The starting design is a helical minibinder of 66 residues, set against a metal-binding protein from Rhodobacterales.

Starting design: GPPLTEDDQFDKNNKILAPAYLKIYELAKTLSVDEVMDFVRKNYKKKSKGEQTMLLFYVLAVKALQ

Target: MTKTIDHCILICATCKGTGDANRMRAALAARVSKRFALRAVECMAGCDRPISVGLQGPGKTQYLFGEIETEADIEAISVFAQQYLTNETGWSKASDRPKELRNKTLARLPAPRSEGKL

Predicted complex (target, then binder):
């Protein structure tokens, strides 16, 4: 069955450099659903707390995490990504997310919309 | 009462930032990611660091899903 790429994981390449971002991208690619495009991007505004990792999906709440550094952090991102994939709205309580991420959430944003419903 | 949770604080901030999100969405229809980022940095520099982070990530979110 061919799977559609309809979600995105963004990995900041600015504050720790492209080598570290590409290593992170490869590690996550081995762990997350192929429905996620994995992109190293510049300037995600999380440079105080590198490495920043964002998750986005159609019509879903968007998340940005910082201080993703260790294998445990990468594993936590992969667990969260699976939760996020199967969650229709993308939103979850902080207590339902992997504990490694609870103090590392830099932003949670509404799905992009052209009207005032946020 | 208990203090706001982190999620409650994000919900509150998103409600406050809703006009900015709408402005970003409209600008992103015609401007490049860099141009909209520049707009955010110039027009919202008095917002808290956390609020500025949310706005800059929103620019990326709008552009990534186009």
């Amino acid at each position: 069955m061919t799977k559609t790429i309809d979600h995105c994981i963004l990995i900041c390449a600015t504050c720790k450099g492209t080598g570290d971002a590409n290593r992170m991208r490869a590690a996550l690619a081995a762990r997350v659903s192929k429905r996620f495009a994995l992109r190293a991007v510049e300037c995600m505004a999380g440079c105080d707390r590198p490495i920043s990792v964002g998750l986005q999906g159609p019509g879903k709440t968007q998340y940005l995490f910082g201080e993703i550094e260790t294998e445990a952090d990468i594993e936590a991102i992969s667990v969260f990504a699976q939760q996020y994939l199967t969650n229709e709205t993308g939103w979850s309580k902080a207590s339902d997310r992997p504990k490694e991420l609870r103090n590392k959430t830099l932003a949670r944003l509404p799905a992009p919309r052209s009207e005032g419903k946020l | 009462g208990p203090p706001l949770t982190e999620d409650d604080q994000f919900d509150k901030n998103n409600k406050i930032l809703a006009p900015a999100y709408l402005k970003i969405y409209e600008l992103a229809k015609t401007l490049s990611v860099d141009e909209v980022m520049d707009f955010v940095r110039k027009n919202y520099k008095k917002k808290s660091k956390g609020e500025q982070t949310m706005l800059l990530f929103y620019v990326l979110a709008v552009k990534a899903l186009q």

All structures and outcomes here are computed, not measured, with each predicted complex assessed at its interface.

The binder's first helix follows the target from Thr105 onward. Its Glu6, Asp7 and Asp11 form salt bridges with target Arg97 or Arg108, while its Phe10, Asn14, Tyr21 and Tyr25 line the same stretch. The third helix places Phe57 against the target's strands and Leu60 against target Met44. This design is the first incumbent, the best so far, on which replacements are made.

## Round 1: Arg41

What does Arg41 to Leu do in the binder's second helix? Predicted binding is about the same. The arginine only grazes target Cys43 and the leucine finds no lasting partner, so little seems to be at stake. Arg41 stays.

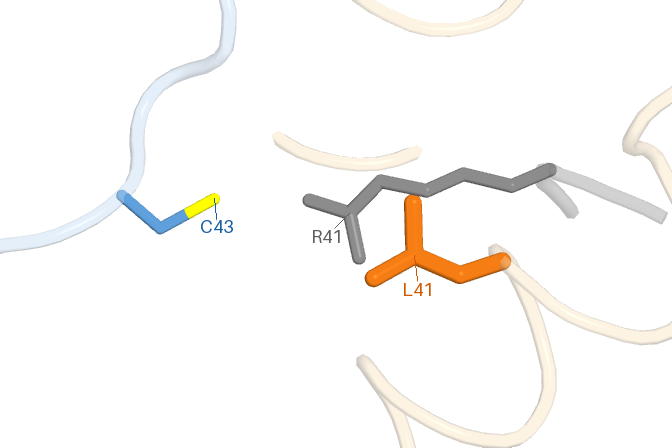
Arg41 to Leu near target Cys43, with the old side chain gray, the new one orange and target residues blue. Only one of the repeated predictions is pictured each time, with dashes for its possible hydrogen bonds; the description keeps to bonds found in a majority of the models.

## Round 2: Asp7 and Leu65

How do Asp7 to Gln and Leu65 to Trp fare together? They draw level with the incumbent and are not kept. Gln7 gives up the salt bridges to target Arg97 and Arg108, but retains a backbone hydrogen bond to the latter and rests on target Trp91. Trp65 moves from target Pro112 to Gln56, Gly57 and Pro58. New packing may offset the lost charge pairs.

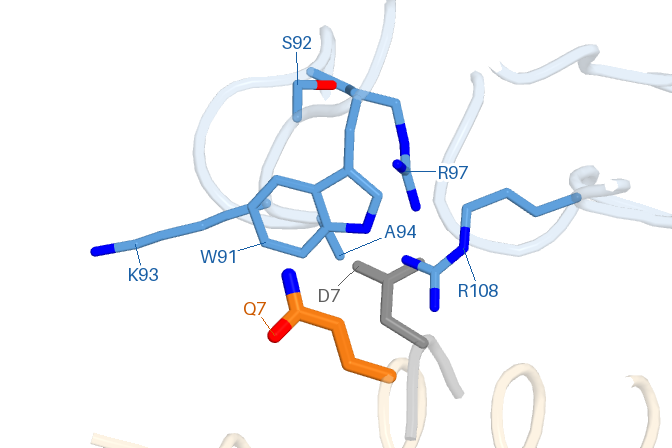
Asp7 to Gln among target Trp91, Arg97 and Arg108.

## Round 3: Glu6

Does Glu6 to Thr make a difference? Hardly any in silico. The short, neutral threonine loses both the salt bridge to target Arg97 and the hydrogen bond to target Thr105. Binder Asp7 also pairs with that arginine, which may cushion the loss. The incumbent stands.

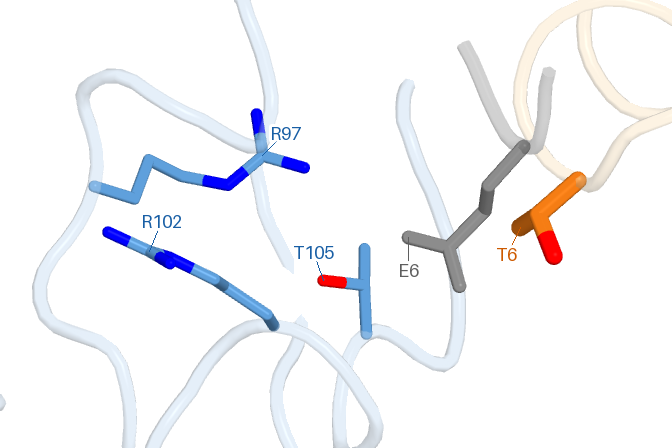
Glu6 to Thr beside target Arg97, Arg102 and Thr105.

## Round 4: Asp7

What follows from Asp7 to Glu? The prediction is essentially unchanged, and Asp7 remains. The longer acid makes the same salt bridges to target Arg97 and Arg108 and the same backbone hydrogen bond, suggesting room for either length.

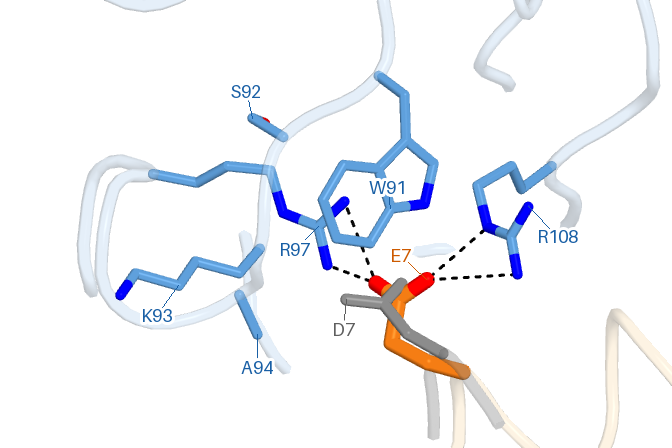
Asp7 to Glu with target Trp91, Arg97 and Arg108.

## Round 5: Asn14

How does the first helix take Asn14 to Gly? The variant underperforms in silico and is dropped. Asparagine hydrogen-bonds to the backbone of target Arg108 and leans on target Pro110. Glycine has no side chain for either job and tends to loosen helices. Both are plausible causes, but the variant cannot be placed reliably on the target, so its contacts are unknown.

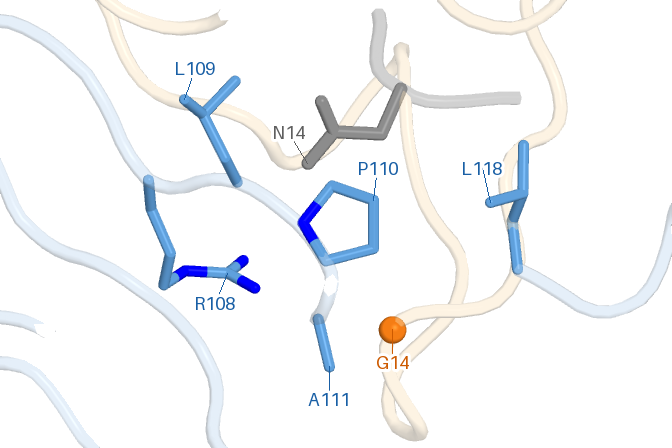
Asn14 to Gly, overlaid on the earlier design's pose, near target Arg108, Leu109 and Pro110.

## Round 6: Asp34

What comes of reversing a charge with Asp34 to Lys? The result is a tie by the score, so the incumbent stays. Neither side chain at this second-helix position holds a contact with the target.

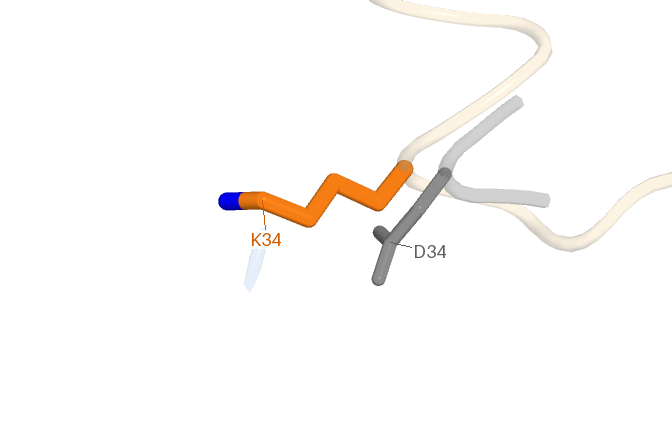
Asp34 to Lys, with no target residue near enough to draw.

## Round 7: Phe10 and Tyr25

Where do Phe10 to Thr and Tyr25 to Asp leave the design? Roughly level in the prediction, and the pair is set aside. Phe10 spans target Thr105 through Arg108, whereas threonine reaches only Ala107. Tyr25 covers target Pro112 through Ser114, whereas aspartate just brushes Arg113. Binder Glu6 gains contacts with target Arg49, Asn103 and Lys104, which may compensate.

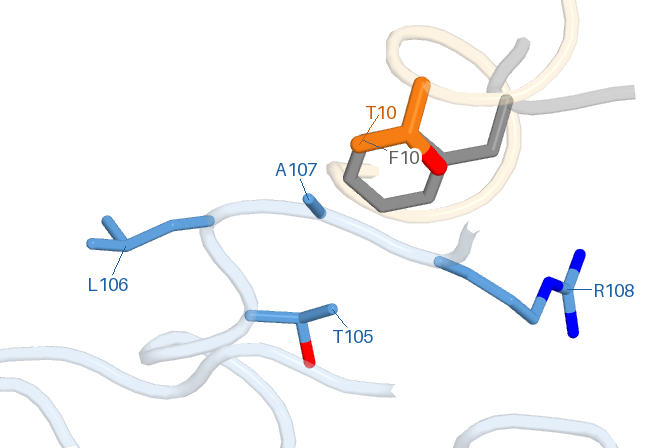
Phe10 to Thr along target Thr105, Leu106, Ala107 and Arg108.

## Round 8: Lys49

Does Lys49 to Tyr shift the balance? Predicted binding holds steady, and Lys49 stays. The lysine, in the third helix, forms a salt bridge with target Asp48, which tyrosine scarcely reaches. That charge pair appears dispensable.

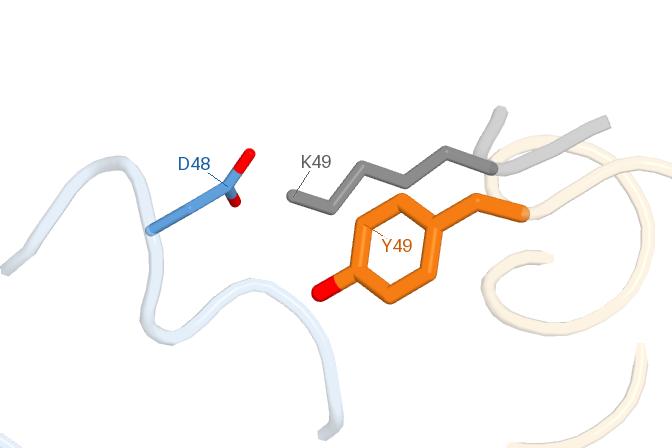
Lys49 to Tyr opposite target Asp48.

## Round 9: Leu60

What happens with Leu60 to Val? It comes out far ahead in the prediction and becomes the incumbent. Both side chains rest on target Met44, but the neighbors change. Binder Ala61 gains a backbone hydrogen bond to target Gln56, and binder Ala64 gains one to target Arg39 while touching target Leu10. The smaller valine may let this end of the helix settle closer, outweighing a hydrogen bond lost between binder Thr53 and target Ala45.

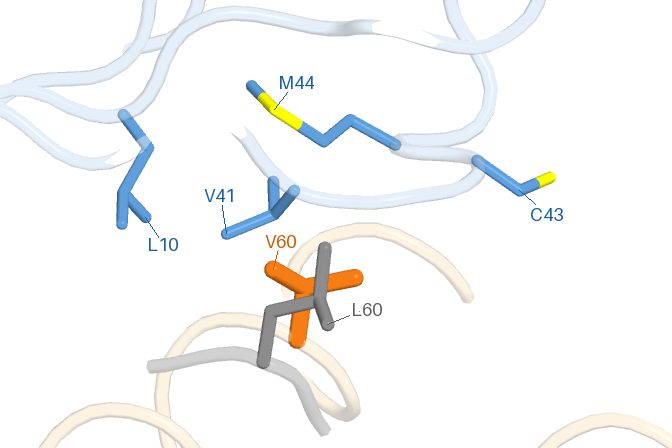
Leu60 to Val among target Leu10, Val41, Cys43 and Met44.

## Round 10: Tyr25 and Val33

What do Tyr25 to Glu and Val33 to Lys do to the Val60 design? They are predicted to boost binding, and both are carried forward. Glu25 trades the ring's broad packing for contact with target Arg113, including a hydrogen bond to its backbone. Lys33 reaches the backbone of target Glu42, where valine had no stable partner. Either new bond could contribute.

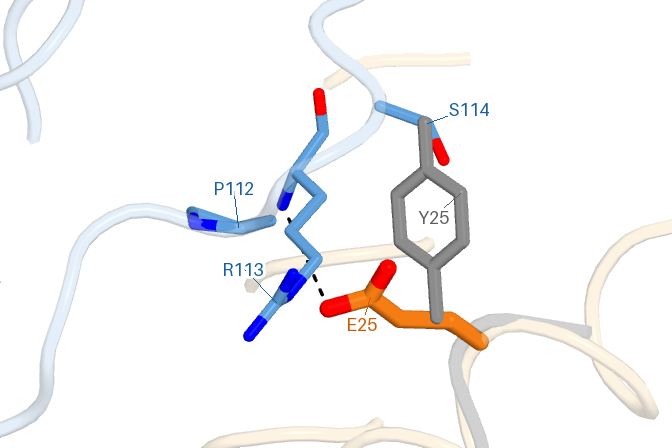
Tyr25 to Glu beside target Pro112, Arg113 and Ser114.

## Round 11: Tyr21

How does Tyr21 to Trp compare? It is inferior by the score, so Tyr21 remains. Both rings lie against target Leu109 and Pro110, but binder Asp7 loses its backbone hydrogen bond to target Arg108. The bulkier ring may nudge the first helix out of position.

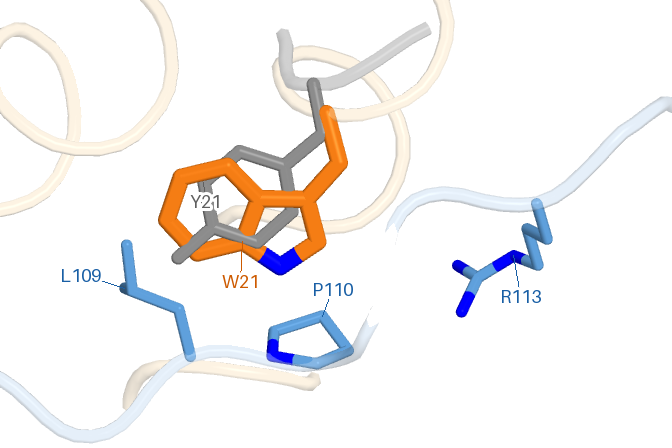
Tyr21 to Trp with target Leu109, Pro110 and Arg113.

## Round 12: Gly50

What is the effect of Gly50 to Gln? The variant outperforms the incumbent in silico and succeeds it. Glycine has no regular contact, and glutamine only skims target Leu106. However, binder Thr53 now rests on that leucine, and binder Lys33 gains a hydrogen bond to the backbone of target Cys43. The benefit may be indirect, since glutamine favors a helix more than glycine does.

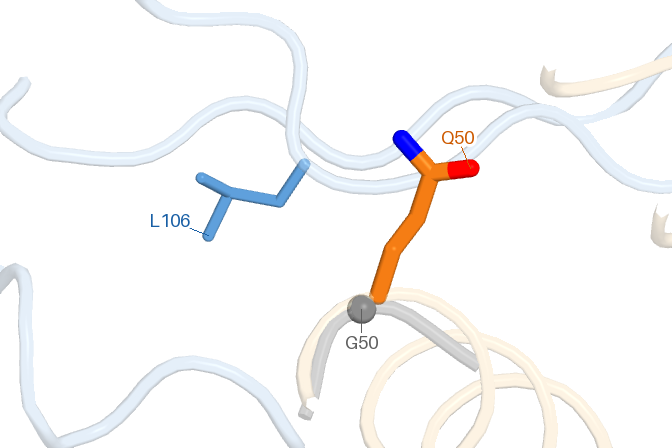
Gly50 to Gln near target Leu106.

## Round 13: Glu25 and Phe57

What results from Glu25 to Leu with Phe57 to Ile? Predicted binding is much weaker, and neither is kept. Leu25 still touches target Arg113 but cannot make the salt bridge that glutamate now forms. Ile57 keeps target Leu64 and Leu109 and adds Ala45 and Ala107, yet loses the ring's reach to Gly54, Gln62 and Tyr63. The missing charge, the missing ring or both could be responsible.

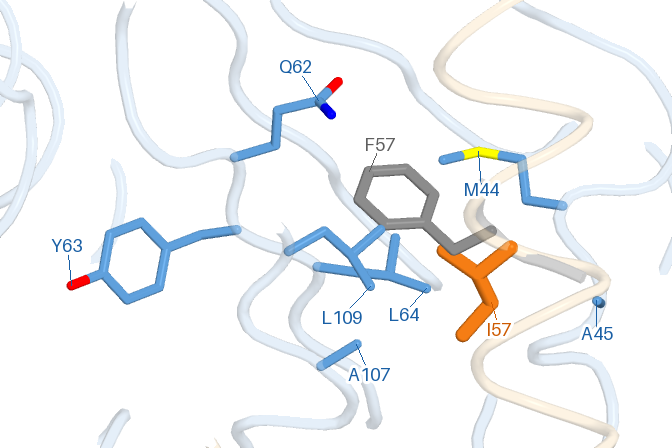
Phe57 to Ile among target Ala45, Gln62, Tyr63, Leu64 and Leu109.

## Round 14: Ala61

How does the third helix respond to Ala61 to His? The design comes out behind in the prediction, so Ala61 stays. In place of alanine's backbone hydrogen bond to target Gln56, histidine bonds to both Gln56 and Gln62. Meanwhile, binder Glu25 and Leu65 lose their packing against target Arg113 and Pro112, respectively, so the added bulk may disturb the surrounding fit.

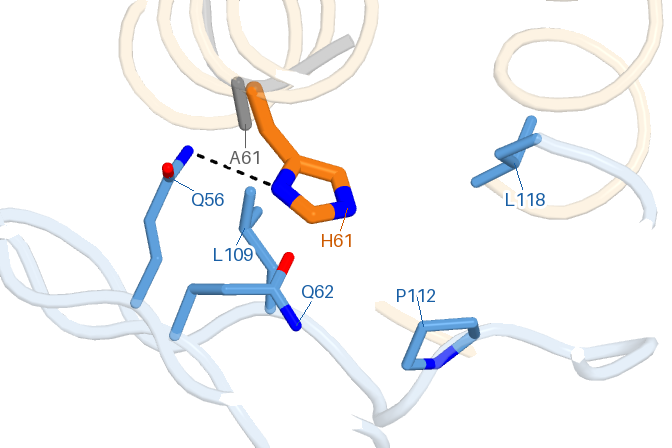
Ala61 to His near target Gln56, Gln62 and Pro112.

## Round 15: Asn14 and Leu65

What about Asn14 to Asp alongside Leu65 to Met? The pair is predicted to diminish binding and is discarded. Asp14 exchanges the hydrogen bond to the backbone of target Arg108 for a salt bridge, while binder Asp7 loses both its links to that arginine. Met65 keeps target Pro112 and adds Gln56. The acids may compete for one partner, though neither replacement is tested alone.

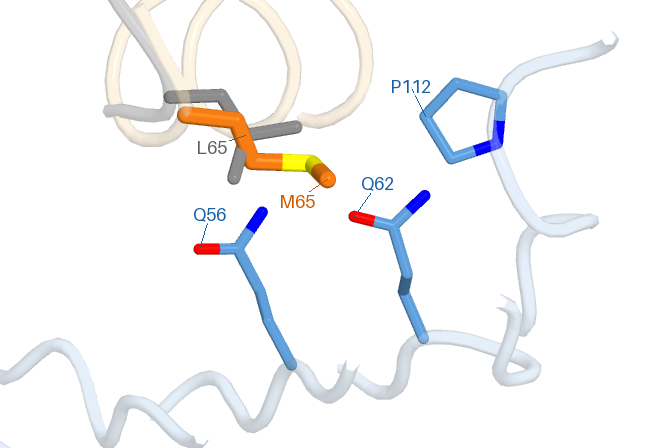
Leu65 to Met beside target Gln56, Gln62 and Pro112.

## Round 16: Asp34 and Phe57

How do Asp34 to Lys and Phe57 to Trp perform together? They are superior by the score, and both are kept. Tryptophan retains all of phenylalanine's partners, adds target Leu10, Gln56 and Ala107, and hydrogen-bonds to the backbone of target Gln62. Asp34 only grazes target Cys43, and Lys34 holds no contact. Since the lysine alone changes little in round 6, tryptophan is the likelier cause.

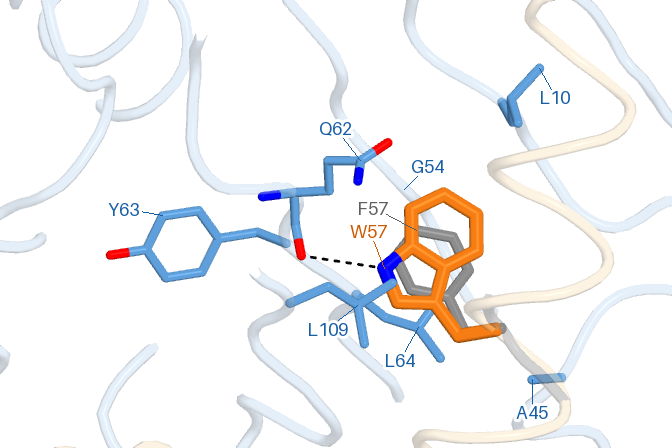
Phe57 to Trp among target Leu10, Gly54, Gln62, Tyr63, Leu64 and Leu109.

## What the target favors

The best design combines Glu25, Lys33, Lys34, Gln50, Trp57 and Val60. It far outperforms the start in silico, and its interface is predicted with confidence.

Best design: GPPLTEDDQFDKNNKILAPAYLKIEELAKTLSKKEVMDFVRKNYKKKSKQEQTMLLWYVVAVKALQ

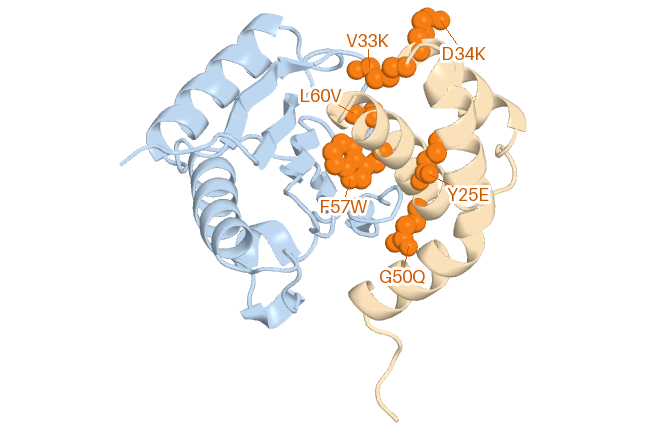
The whole final complex, with the target pale blue, the binder pale orange and side chains that differ from the start as orange spheres.

On the binder's third helix, the predictions favor a large aromatic at position 57, especially tryptophan, spread across the target's strands. Nearby they prefer compact residues, valine at 60 and alanine at 61, with glutamine over glycine at 50.

On the first helix, they favor Asn14 against the backbone of target Arg108 and Tyr21 on target Leu109 and Pro110. Acids at 7 and 11 pair with that arginine in the best design. Binder Glu25 and, on the second helix, Lys33 are favored as a pair, reaching target Arg113 and the backbone of target Glu42 and Cys43, respectively.

The predictions disfavor binder Gly14, Trp21 and His61, as well as Leu25 with Ile57 and Asp14 with Met65. Single replacements at binder positions 6, 34, 41 and 49 change little, even where a salt bridge disappears, so a close fit seems to matter more than keeping every charge pair.